# Minibinder design against an SCP domain-containing protein

The target is an SCP domain-containing protein from Myxococcota.

Target sequence: MKTMRWWFVAVLLGTAACGDADAGMDGCSDPELEVCQVFALVNEERAAAGLPAYTWNRELGISAQLHADDMVDQSYFSHTSLDGRTFDQRMRDAGYDGGPRGENIALGQRSAEQVMGDWMDSDGHRRNILSSNSNEIGVGFLDNRWVQNFGFADRSGE

Starting binder: MPFTVVVTPEEEKKYKKLFKDFMKKNPTIKAGKEQYERLKKKDAESLKTKLFGIFLESKEFQLNK

This is the structural model for those sequences.
């Protein structure tokens, strides 16, 4: 299973680069940025699980990045901001108009691959990444803080 | 940093309670309290973050999680 997942992921990346570049570049277009590497790795894990890709959402990206920034700037690590806001309030404050679904945070990992590995090794974090109840994601990163914000919105009429 | 952490909201609530109890019971409590009270808010949060990481790696936490 792990060997097949590695092989399958490598084949999908090689064969789908042009197609996934369009989908992956819609909201996170710089493959050298850690947040975009995390976004790509999330969708690799979802493809390996037979799930539709998450769509990048601009407001979720803002929410996640502002929380990562705040945790660095004020030197803390928590799902609850020092001003008392939880992820759902931070998402609303960033202008997200979908339904909040979850948040993953991490402290200390030095690469997108390391943080994704640690999240996937945690049942609760993996559940957010592989959820059938979310379809949108934003990612934030600064220094040694990582944030994923998950949401759901029906965009079919847009 | 010498550690890495991922934590869900539910784990965070549970582990913060255990961490608070750990801080109260450890023998550097008097010295650590005085150091904490002299720190600016940012430095105090940084110290708490480091101590939380050390706690999560401790045998005490690993046996009781």
């Amino acid at each position: 299973m792990k060997t097949m997942r590695w092989w399958f992921v490598a084949v999908l990346l090689g064969t789908a680069a042009c197609g996934d570049a369009d989908a992956g570049m819609d909201g996170c277009s710089d493959p050298e940025l850690e947040v975009c590497q995390v976004f790509a790795l999330v969708n690799e894990e979802r493809a390996a699980a037979g799930l539709p890709a998450y769509t990048w959402n601009r407001e979720l990206g803002i929410s996640a990045q502002l929380h990562a920034d705040d945790m660095v700037d004020q030197s803390y690590f928590s799902h609850t901001s020092l001003d008392g806001r939880t992820f759902d309030q931070r998402m609303r404050d960033a202008g997200y108009d979908g339904g909040p679904r979850g948040e993953n945070i991490a402290l200390g990992q030095r690469s997108a691959e390391q943080v994704m590995g640690d999240w996937m090794d945690s049942d609760g974090h993996r559940r957010n990444i592989l959820s059938s109840n979310s379809n949108e994601i934003g990612v934030g990163f600064l220094d040694n803080r990582w944030v994923q914000n998950f949401g759901f919105a029906d965009r079919s009429g847009e | 940093m010498p550690f890495t952490v991922v934590v869900t909201p539910e784990e965070e609530k549970k582990y913060k309670k255990l961490f608070k109890d750990f801080m109260k019971k450890n023998p550097t409590i008097k010295a650590g309290k005085e150091q904490y009270e002299r720190l600016k808010k940012k430095d105090a949060e940084s110290l708490k973050t480091k101590l939380f990481g050390i706690f999560l790696e401790s045998k005490e936490f690993q046996l009781n999680k």

All structures and effects on binding described here were computed, and none was measured.

## The binder's strand and its surroundings

Predicted affinity for the target after T8I, P9D and E12D was greatly reduced. Binder T8 had lain against target G124 and H125, P9 against H79, and E12 had hydrogen-bonded to S78 and the H79 backbone. The variant could not be placed reliably. A shorter aspartate may not reach E12's partners, though any of the replacements could have been responsible.

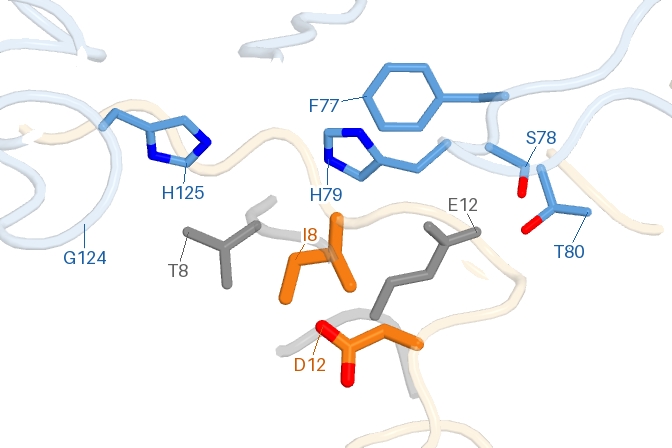
E12D and T8I laid onto the earlier pose near target S78, H79 and H125, with old side chains gray, new ones orange and target residues blue. Only one of the repeated predictions is pictured each time, with dashes for its possible hydrogen bonds; a bond that most other predictions lack is treated as absent in the text.

On this prediction, V5L with T8L would make binding weaker. Binder V5 had rested on target F77 and paired backbones with L107. Leucine kept that position hydrophobic but removed the hydroxyl at position 8. The new pose was uncertain, leaving the cause open.

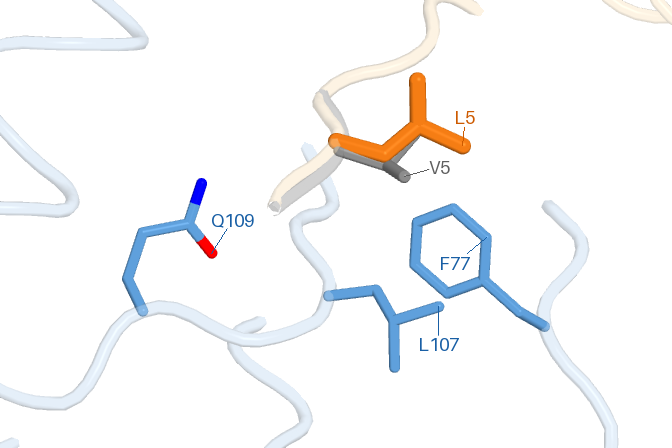
V5L beside target F77, L107 and Q109.

With M1L and V7D, the modelled affinity fell sharply, and no dependable pose emerged. Binder M1 had made no lasting contact, whereas V7 had packed against target F77 and I105 and hydrogen-bonded through its backbone to H79 and H125. A charge on that hydrophobic patch was the likelier problem.

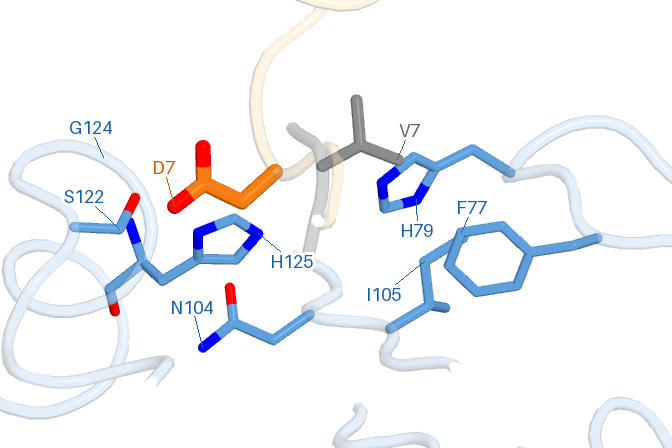
V7D laid onto the earlier pose near target F77, H79, I105 and H125.

The V7T, K42Q variant was predicted to bind far more weakly than the starting design, and its placement was unclear. Binder K42, in helix 2, had only grazed target D73, Q74 and S75. Threonine has valine's shape, so its hydroxyl may have suited target F77 and I105 poorly.

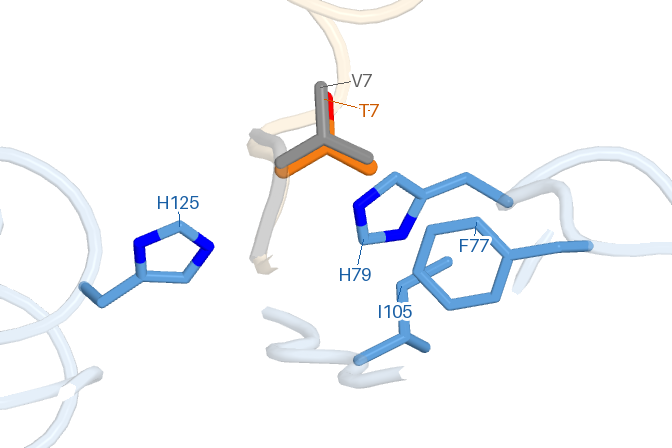
V7T beside target F77, H79, I105 and H125.

Computed affinity after V5L and K41T was essentially unchanged, and neither was kept. Binder L5 preserved valine's contacts with target F77 and L107, while T41 gave up a faint touch on Q74 and L82. Leucine thus seemed tolerable at position 5, casting suspicion on T8L in the earlier pairing.

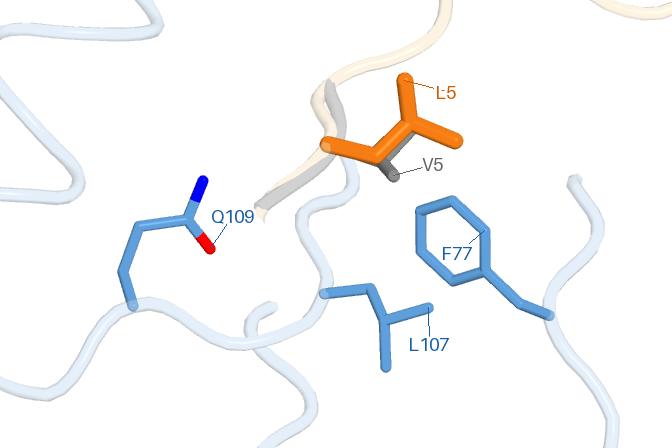
V5L near target F77, L107 and Q109.

V7I with E45K was expected to weaken binding. Isoleucine added bulk where binder V7 met target F77 and I105, and lysine reversed the charge of a loop residue that had leaned on target Y76. With no trustworthy pose, crowding at position 7 remained a guess.

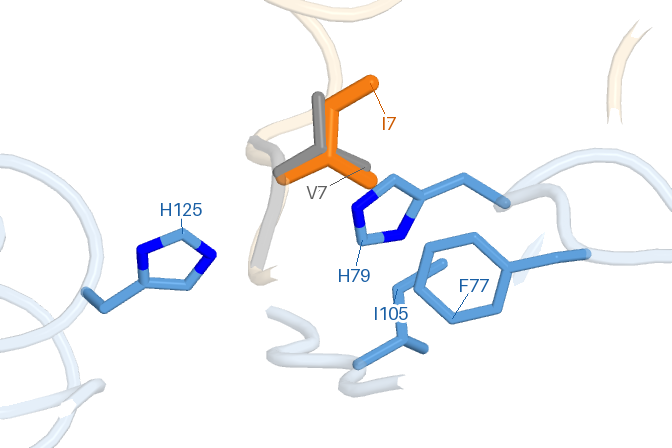
V7I beside target F77, H79, I105 and H125.

## The binder's helices

With K16N and K42M, predicted affinity dropped steeply, and the binder had no well-defined position. Binder K16, in helix 1, had hydrogen-bonded to target S78, which asparagine may be too short to reach. Methionine also removed a charge near target D73.

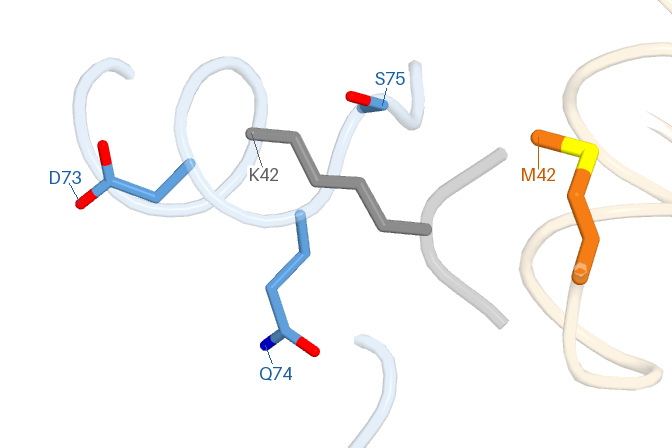
K42M laid onto the earlier pose near target D73, Q74 and S75.

The E45K, G53L, I54V variant was predicted to be a far stronger binder and became the best design so far. Binder K45 left target Y76 and L53 made no steady contact, but V54 settled on F77, which I54 had not done. Binder K59 now met target Q74 and the S75 backbone, replacing the hydrogen bonds from S46 and T49, and V5 added packing on L107. Helix 3 seemed to have found a better seat, perhaps stiffened by losing a glycine, though no replacement was isolated.

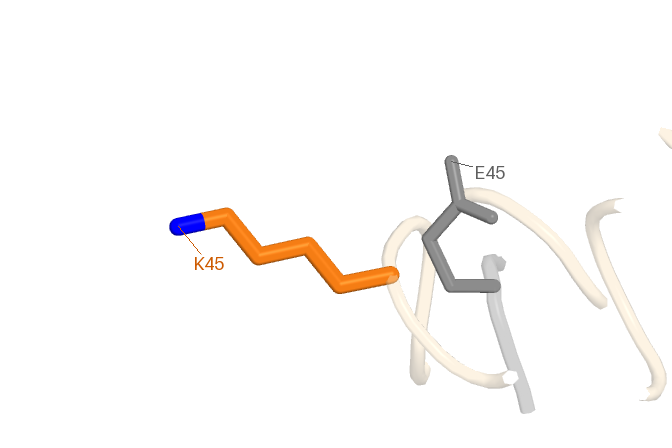
E45K, with the old binder laid onto the new pose and no target residue close enough to draw.

Modelled affinity after E11P, E12D and E60H was much lower, with no reliable pose. Binder E11 had brushed target H125, and E60 had rested on L82. Proline may have disturbed helix 1, and shortening E12 again put its hydrogen bonds to target S78 and H79 at risk.

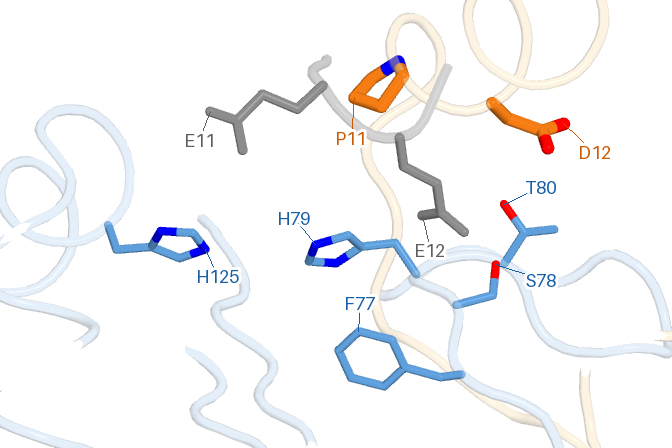
E12D and E11P laid onto the earlier pose near target S78, H79 and H125.

On this prediction, K16R with E60L would make binding much weaker. Binder R16 still hydrogen-bonded to target S78, but L60 lost touch with L82. Binder V54 also left target F77, and K59 left Q74 and S75, suggesting that helix 3 had been unseated.

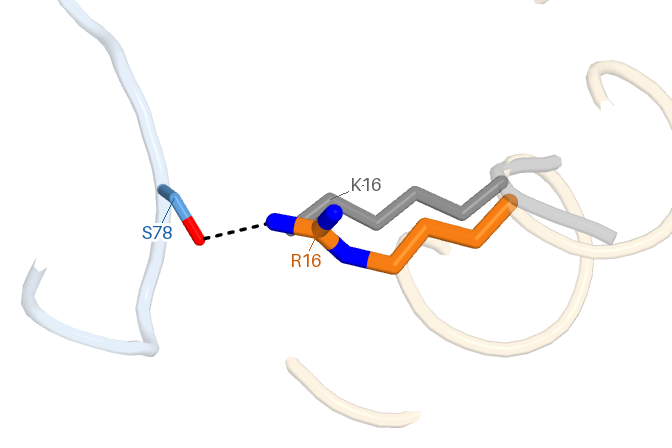
K16R beside target S78.

With M23I and K59Y, computed affinity rose, and both were carried forward. Neither new residue touched the target steadily, and Y59 gave up lysine's contacts with target Q74 and S75. Instead, binder S58 hydrogen-bonded to the S75 backbone, L51 reached F77 and V54 extended to L107. The benefit was probably indirect, through the seating of helix 3.

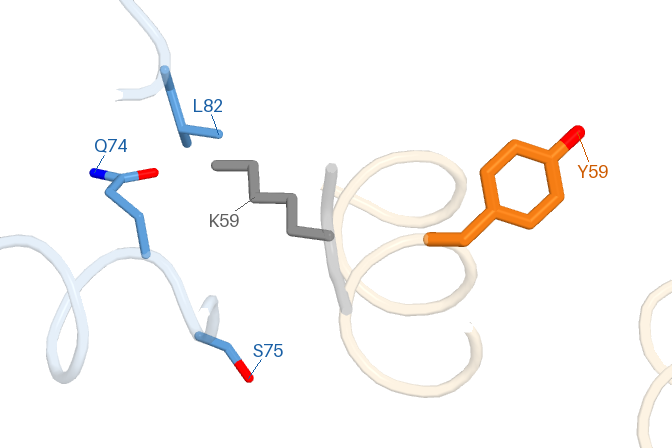
K59Y near target Q74, S75 and L82.

The V7A, V54K variant was predicted to be a weaker binder than the best design so far. Binder A7 kept its backbone hydrogen bonds but no longer covered target F77 or I105, and K54 reached L107 but not F77. Hydrogen bonds from binder T4 to target D118 and from S58 to S75 also disappeared. Uncovering the F77 ring plausibly contributed.

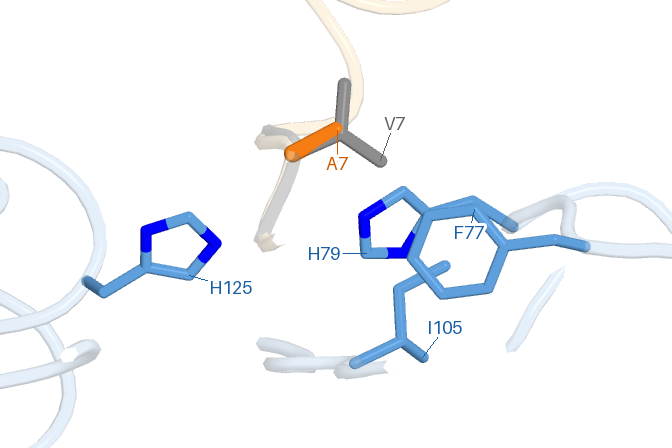
V7A beside target F77, H79, I105 and H125.

Predicted affinity after E11Q and K20L improved, making this the best design so far. Both lay in binder helix 1, where Q11 just reached target H125 and L20, like the lysine before it, stayed off the interface. Binder L51 lost its contact with target F77. These contacts did not explain the gain.

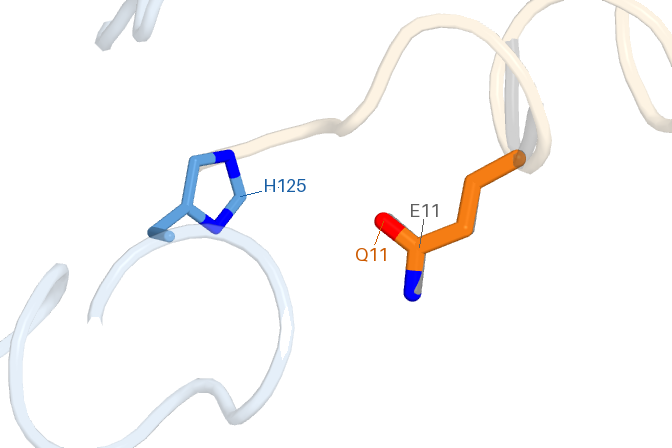
E11Q near target H125.

## The strand and the helices flanking it

V5A with T8I was expected to weaken binding greatly. Binder A5 kept the backbone pairing with target L107 but lost side-chain packing on F77 and L107. Binder I8 touched target G124 as well as H125, while the bond from T4 to D118 was lost. Backbone pairing alone seemed insufficient, although T8I may have shared the blame.

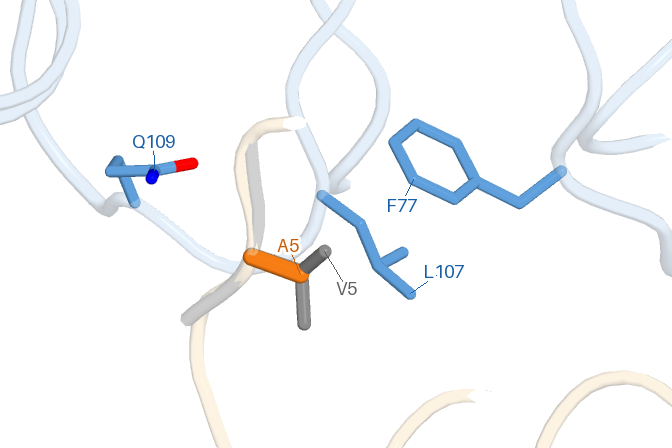
V5A beside target F77, L107 and Q109.

With P9A and F61M, modelled affinity fell a long way. Binder A9 stayed on target H79 and added a backbone hydrogen bond, but M61 touched only S75, where phenylalanine had also covered Q74. Binder V54 left target L107, and T4 and S58 lost their hydrogen bonds. Proline's rigidity, the broad aromatic ring or both may have been holding the pose.

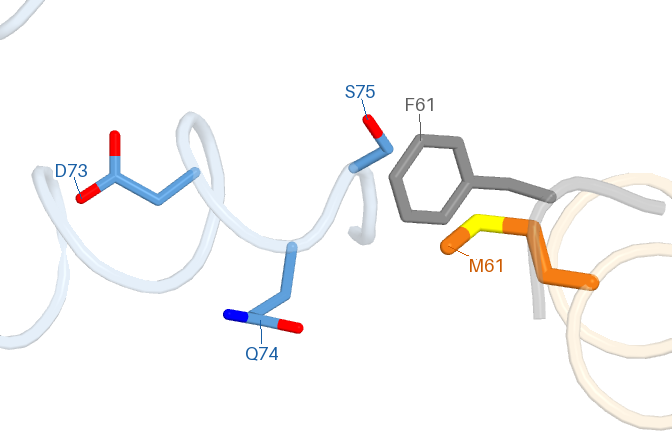
F61M near target D73, Q74 and S75.

The V5I, F55Q variant was predicted to bind about as well as the best design so far and was not kept. Binder I5 retained target F77 and L107 and added a backbone hydrogen bond to Q109. Position 55 lost a marginal contact with target F77, binder L51 regained that ring, and T8 left H125. Position 5 again seemed to accept a larger aliphatic residue.

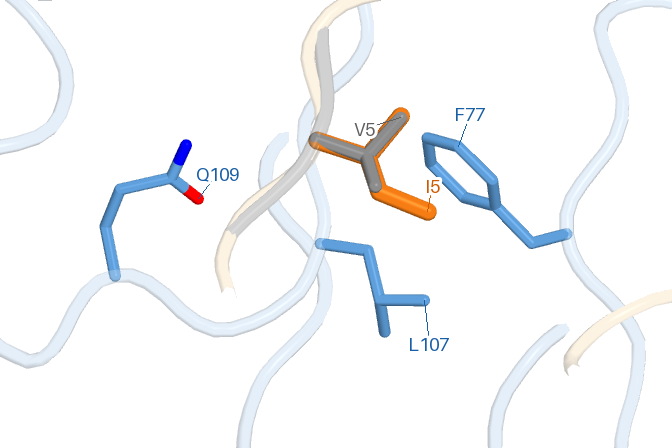
V5I beside target F77, L107 and Q109.

Computed affinity after V6I and Q11E was reduced. Binder I6 touched target A106, D118, W119 and H125 just as valine had, but T4 lost D118, and both T8 and E11 were out of touch with H125. The extra methyl may have nudged the strand, or undoing E11Q may have been the cost.

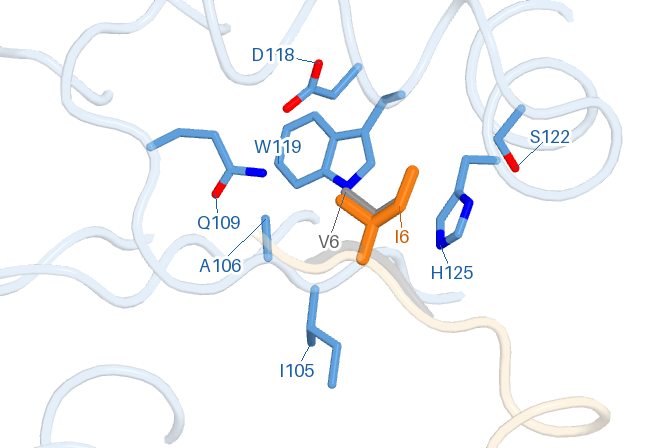
V6I near target A106, D118, W119 and H125.

## The complete interface

The best design overall carried E11Q, K20L, M23I, E45K, G53L, I54V and K59Y. It had a confidently modelled interface and was predicted to bind far more strongly than the starting binder.

Final binder: MPFTVVVTPEQEKKYKKLFLDFIKKNPTIKAGKEQYERLKKKDAKSLKTKLFLVFLESYEFQLNK

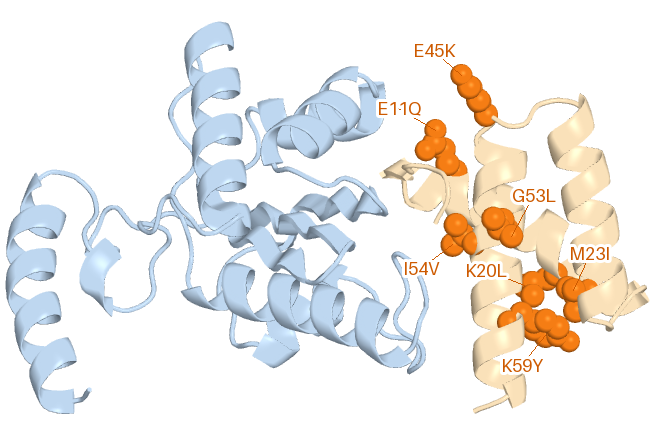
The final complex, with the target pale blue, the binder pale orange and side chains that differ from the start as orange spheres.

The predictions favor a binder strand that pairs with target L107 and carries aliphatic side chains. Binder position 5, over target F77 and L107, appears to accept valine, leucine or isoleucine. Valine is favored at position 6, against target A106 and W119, and at position 7, against F77 and I105. Just beyond the strand, the predictions favor threonine at 8 by target H125, proline at 9 on H79, and glutamate at 12 to reach S78 and H79.

In binder helix 3, they favor a small hydrophobe at 54 on target F77 and L107, serine at 58 to bond with the S75 backbone, and an aromatic ring at 61 over Q74 and S75. Polar Q62 and K65 complete that edge by hydrogen-bonding to target Q74.

They disfavor alanine, polar or charged residues on the F77 patch, extra bulk at binder positions 6 to 8, a shorter acid at 12, and the replacements tried at 16 and 60. Losing the bond from binder T4 to target D118 also repeatedly accompanied weaker predicted binding. Every design combined replacements, so each of these preferences is an inference.